# Mutations in a nanobody designed against Diorhabda thioredoxin-2-like

Target, thioredoxin-2-like from Diorhabda: MKILCDRSINIYLNMLVKITDETHMQQQMTEYEQSDQLLVIEFFATWCAPCRAFAPKLAEIAETVPYVPFLLVDVDDCDEIAATYKVMATPYFIFLKRGQVVDKFAGANLEKFKNIIDEHSIAPETVTAVA

Starting nanobody, numbered sequentially along the chain: QVQLVESGGGLVQAGGSLRLSCVVSGSNRPIIIAGWYRQAPGKQRELVAAINSQGSIKYVDSVKGRFTISKDNAKKTVYLQMNSLKPEDTADYFCNLLLSGRRPLEVWGQGTQVTVSS

A model of the two together, with the target as the first chain:
Amino acid sequence: MKILCDRSINIYLNMLVKITDETHMQQQMTEYEQSDQLLVIEFFATWCAPCRAFAPKLAEIAETVPYVPFLLVDVDDCDEIAATYKVMATPYFIFLKRGQVVDKFAGANLEKFKNIIDEHSIAPETVTAVA
Amino acid sequence: QVQLVESGGGLVQAGGSLRLSCVVSGSNRPIIIAGWYRQAPGKQRELVAAINSQGSIKYVDSVKGRFTISKDNAKKTVYLQMNSLKPEDTADYFCNLLLSGRRPLEVWGQGTQVTVSS
Repeated sequence: MKILCDRSINIYLNMLVKITDETHMQQQMTEYEQSDQLLVIEFFATWCAPCRAFAPKLAEIAETVPYVPFLLVDVDDCDEIAATYKVMATPYFIFLKRGQVVDKFAGANLEKFKNIIDEHSIAPETVTAVA
Repeated sequence: QVQLVESGGGLVQAGGSLRLSCVVSGSNRPIIIAGWYRQAPGKQRELVAAINSQGSIKYVDSVKGRFTISKDNAKKTVYLQMNSLKPEDTADYFCNLLLSGRRPLEVWGQGTQVTVSS
């Protein structure tokens, strides 16, 4: 991740998207199925202490990969979505590429989270435009 | 071949306003992130403002309340409205776009000079 920051003038602007309902989730999933880029989904709950402790670390990581979307799903607000993905514990993470799950796990494992991001994210190629 | 054309720079007195534009052509790729950077002589290039496809926006502290970034996806154009300009805003301003696709593509413009006189 630090190499990506050093190769480009980085924009520390994360793409954290709080999912509001099933329609919103479907729109986001359809948009990102068109790309080879990693899509990250976090299922969380506001009463979940590990979730609250993990949130600032997630935001920090998201700033280092601003081209990776992170969908944040509150399991109480979006219980049907959580049921569809068979979420049994929080935080729960699903990693997709082109609509296919490439990894998933439960728990606030920062090291595993970083390793999956490093393995699957696609850094941009940089060019200078022709005037 | 992707082309970025920045415009709207120039000489302006302190307290004045300028509107920078960055138009992308030669690509149908949607814009994931758009940003304006600036570089003053002898200094490193710094982020000024950025906006992503979800509408989230970031400004460097020194321009908050004075500058506004916006985009028009239909025109493939990114704007920076600069109000209450100060001499310390003098710099080359560069448009930076992150375009979607199989592999994301980061494109830099060639820059437009903004000079703010006392």

All structures and effects on binding described here are computed predictions, not measurements.

## I33M and L105Y

Together, I33M and L105Y give a predicted loss against the starting design, which remains the baseline, the best design so far. In CDR1, M33 keeps isoleucine's contacts with target I11 and P66 and adds L13. In CDR3, Y105 still meets target V127 but leaves E125. Contacts also form elsewhere, so the interface does not readily explain the loss.

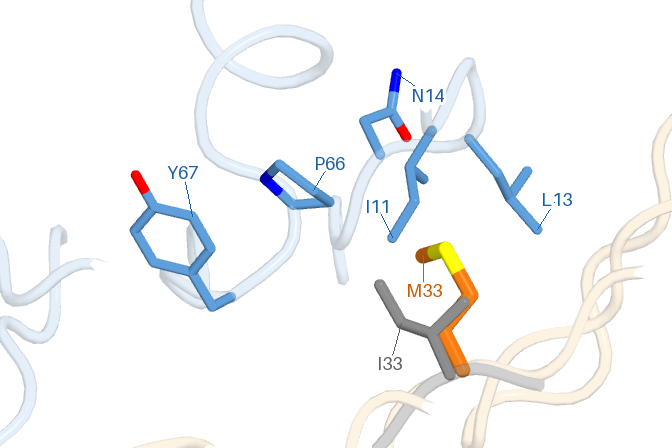
I33M beside target I11, L13 and P66, with the old side chain gray, the new one orange and target residues blue. These views use one predicted model apiece and draw its polar contacts as dashes; the discussion ignores those that don't recur across predictions.

## N52W

N52W causes a large predicted loss. In CDR2, N52 rests against target L13 and hydrogen-bonds to the backbone of N14, whereas the variant cannot be placed reliably on the target. Tryptophan probably cannot reproduce the fit of the small, polar amide.

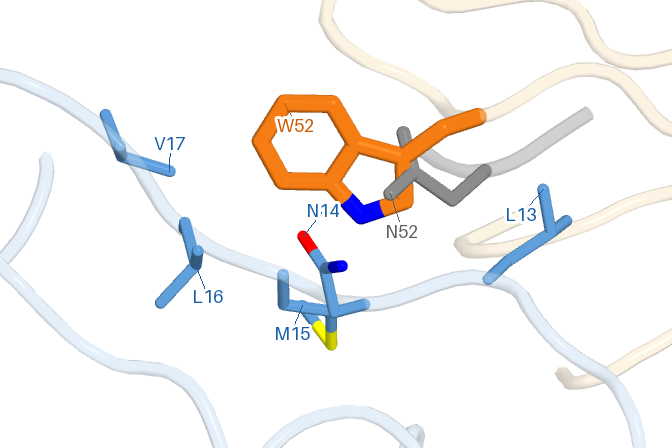
N52W with target L13, N14 and M15.

## V107K

A large predicted loss follows V107K. The CDR3 valine lies against target V127 and A129, while lysine only grazes V127. This small hydrophobic patch seems poorly suited to a long, charged side chain.

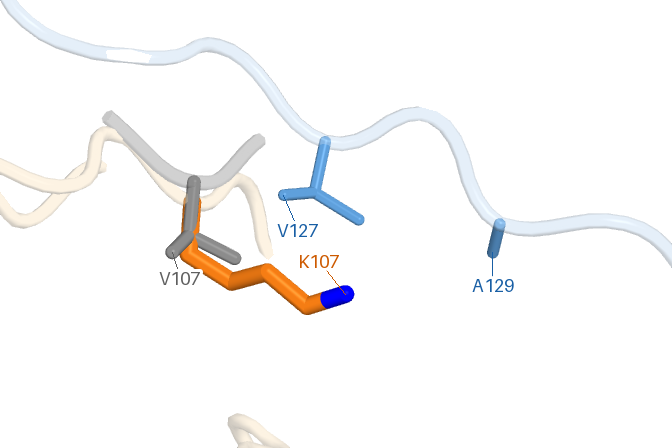
V107K with target V127 and A129.

## R103S

R103S yields a predicted gain and enters the baseline. The CDR3 arginine contacts target I122 and E125 and hydrogen-bonds to the A123 backbone; serine has no lasting partner. Elsewhere, binder I33 and A50 reach target L13 and binder L98 reaches target P66, while binder Q54 loses its hydrogen bond to target Q28. Removing the long side chain may let the nanobody settle against these hydrophobic residues.

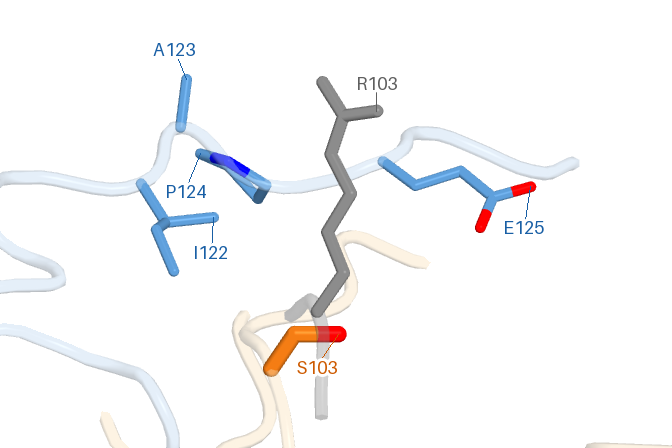
R103S with target I122 through E125.

## N52L and N96G

Pairing N52L with N96G produces a large predicted loss. No dependable binding arrangement emerges. Leucine resembles asparagine in size, but its side chain cannot hydrogen-bond to target N14. Binder N96 has no stable target contact, yet glycine there could loosen CDR3, so either mutation may contribute.

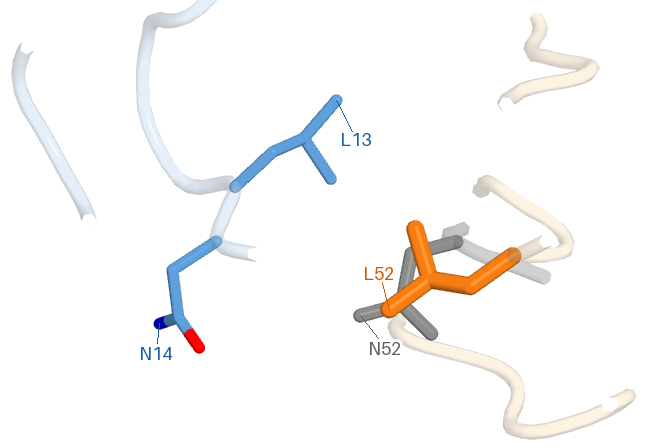
N52L with target L13 and N14.

## K58F and E106Y

The K58F and E106Y variant shows a predicted loss. In CDR2, F58 stays against target Y12 but lacks lysine's hydrogen bond to that backbone and its contact with L13. In CDR3, Y106 preserves the backbone pairing with target E125 and V127 but gives up the T126 hydrogen bond and the I9 contact. Both aromatic rings thus displace a polar interaction, a plausible cost.

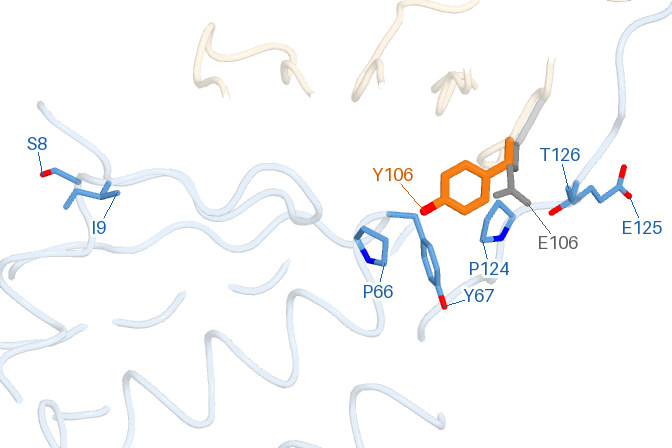
E106Y with target I9, P124, E125 and T126.

## N28T and I32R

N28T with I32R results in a predicted loss. Binder position 28 has no persistent contact in either form. R32 abandons isoleucine's contact with target M15 to lie against and hydrogen-bond with target Y32, and binder R102 loses a backbone hydrogen bond to target S35. The new polar contact may not repay these losses.

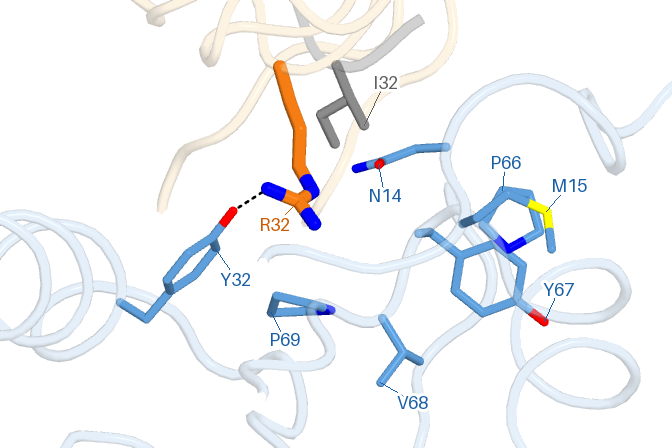
I32R with target M15, Y32 and Y67.

## P30A and E106F

Combining P30A and E106F brings a large predicted loss. Neither proline nor alanine at binder position 30 engages the target steadily. F106 keeps the backbone pairing and exchanges target I9 for I11 but, like tyrosine, loses the T126 hydrogen bond. Binder P104 also parts from target Y67 and I122, suggesting that the ring disturbs the seating of CDR3, although P30A may share the blame.

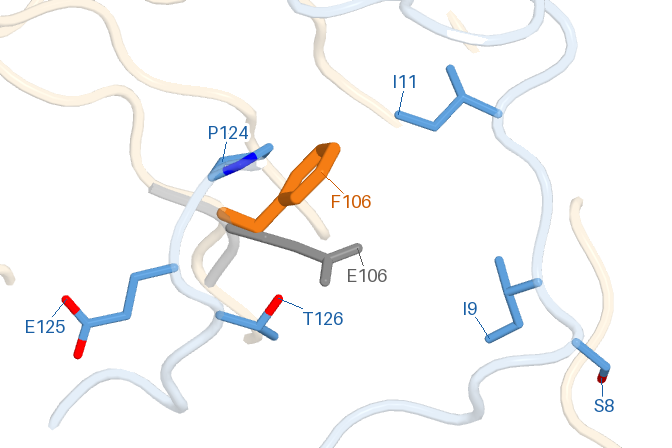
E106F with target I9, I11, P124 and T126.

## I32A and Q54H

I32A and Q54H deliver a predicted gain, and both join R103S in the baseline. The smaller A32 still touches target M15. In CDR2, H54 retains glutamine's contact with target V17 and adds M15. The flat histidine ring may cover this hydrophobic surface better, but the mutations are not tested separately.

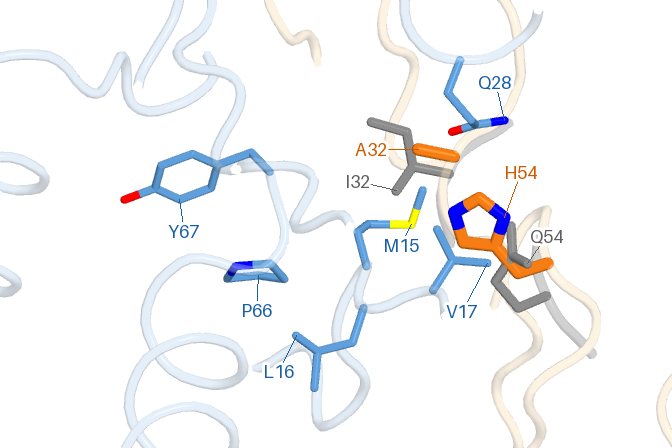
Q54H and I32A with target M15, V17 and Y67.

## A32M and S100G

A predicted gain comes from A32M with S100G, and both are carried forward. M32 spans target M15 and Y67, where alanine reaches only M15. G100 gives up serine's faint contact with target E31. The flexible methionine plausibly fills more hydrophobic space, though glycine could also help by easing the bend of CDR3.

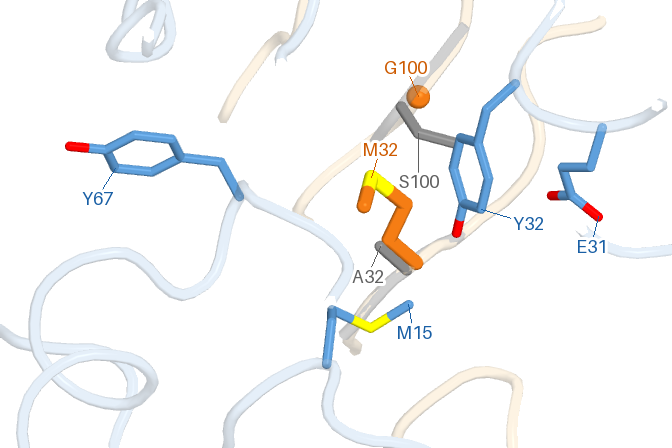
A32M and S100G with target M15, E31, Y32 and Y67.

## N52M and N96L

N52M plus N96L leads to a large predicted loss. M52 remains against target L13 and M15 without the N14 hydrogen bond, and L96 firms up a marginal contact with target I11. The nanobody shifts, moving its M32 from target M15 and Y67 to E31 and Y32. Hydrophobic contact at position 52 appears insufficient to hold the orientation, although L96 could also drive the shift.

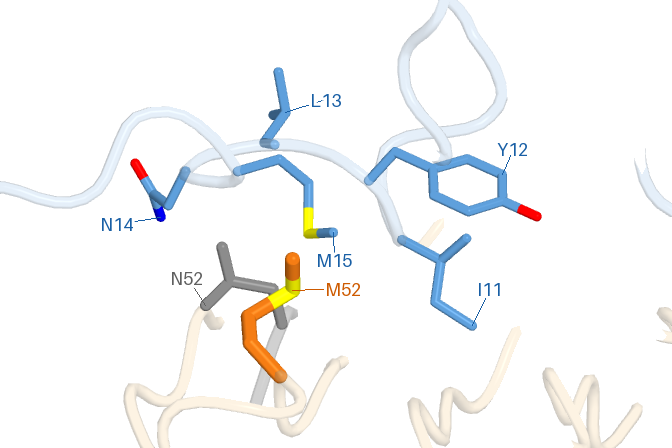
N52M with target L13, N14 and M15.

## N52R and P104H

With N52R and P104H, the predicted loss is large. R52 leaves target L13 and N14, keeps M15, touches V17 and hydrogen-bonds to Q28. H104 trades proline's seat against target Y67, I122 and P124, and its backbone bond with E125, for Y32, Q37 and S35. The nanobody is displaced, and its new contacts apparently do not replace the old ones.

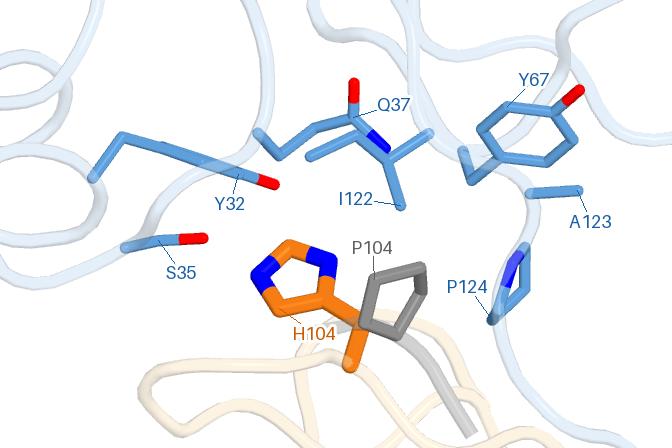
P104H with target Y32, S35, Q37, Y67, I122 and P124.

## P104L and E106P

The variant carrying P104L and E106P suffers a large predicted loss. Its position on the target is uncertain. In the baseline, P104 and E106 pair with the target backbone at E125, and E106 also at V127. Proline lacks a backbone amide hydrogen, so P106 probably interrupts this pairing, while L104 removes a ring that may shape the loop.

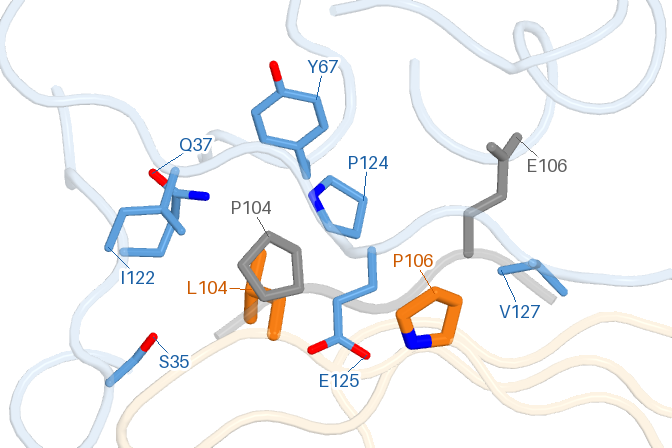
E106P and P104L with target Y67, P124, E125 and V127.

## M32L and H54E

M32L and H54E together register a predicted loss. L32 keeps target M15 but no longer reaches Y67. E54 keeps target V17 and hydrogen-bonds to H24, but loses M15, as does binder N52. Thinner hydrophobic coverage around M15 and Y67 is a likely cause.

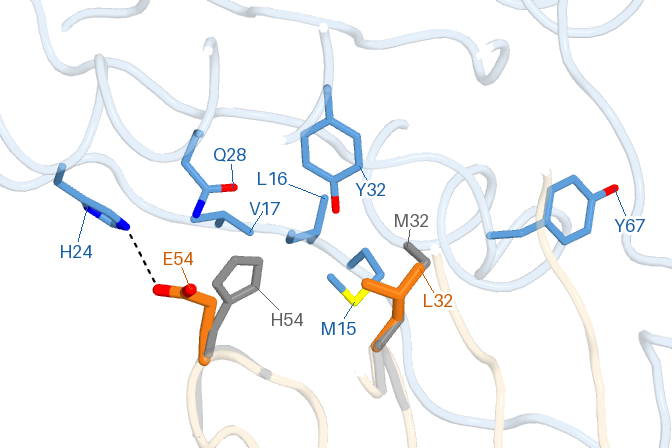
H54E and M32L with target M15, V17, H24 and Y67.

## P30S and R102V

P30S with R102V leaves predicted binding essentially unchanged, and the baseline is retained. S30 turns a glancing contact with target E31 into a hydrogen bond. V102 keeps the backbone bonds to target S35 and D36, shedding both arginine's packing against D36 and its like-charge approach to target R98. Binder P104 loses its bond to target E125 while other contacts form, so the changes may cancel.

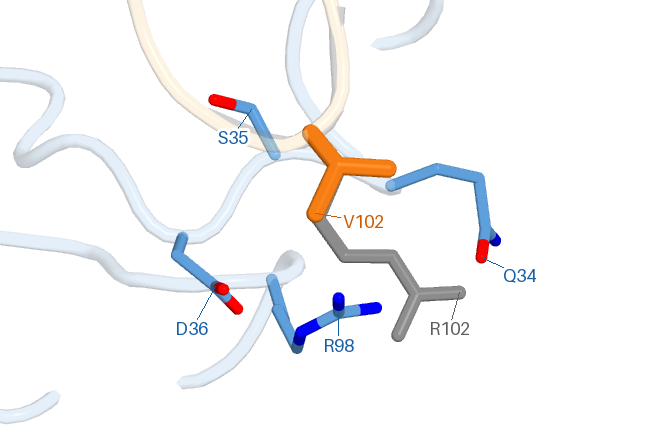
R102V with target S35, D36 and R98.

## Final design: I32M, Q54H, S100G and R103S

The best design carries these four mutations and shows a large predicted gain over the start, with a confidently modelled interface.

Final sequence: QVQLVESGGGLVQAGGSLRLSCVVSGSNRPIMIAGWYRQAPGKQRELVAAINSHGSIKYVDSVKGRFTISKDNAKKTVYLQMNSLKPEDTADYFCNLLLGGRSPLEVWGQGTQVTVSS

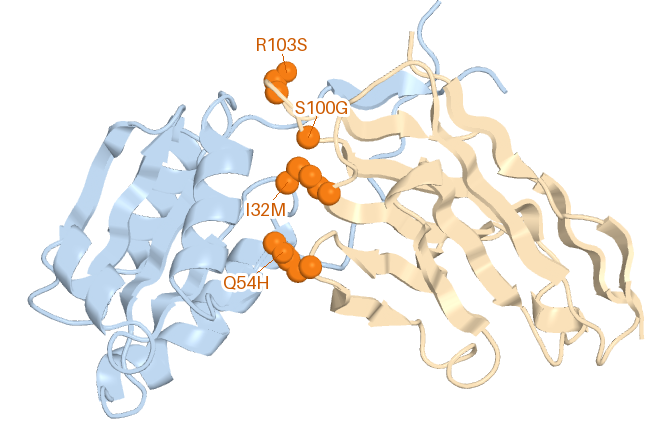
The final complex, with the target pale blue, the nanobody pale orange and side chains that differ from the start as orange spheres.

## What the target wants from a binder

The predictions favor a binder whose residues 104 to 108 pair, backbone to backbone, with target E125, V127 and A129. Along this stretch they favor proline at 104 against target Y67, I122 and P124, glutamate at 106 to hydrogen-bond with target T126, and a compact hydrophobic residue at 107.

Along target I11 to V17, they favor the backbone-directed hydrogen bonds of binder N52 and K58, with hydrophobic cover from binder I33, methionine at 32 and histidine at 54. Serine is preferred to arginine at 103, and glycine is accommodated at 100. Position 102 seems to act mainly through its backbone.

The predictions disfavor replacing N52, placing lysine at 107, putting aromatic residues or proline at 106, and introducing charge at 32 or 54. Only N52W, V107K and R103S are tested alone, so the other preferences are less certain.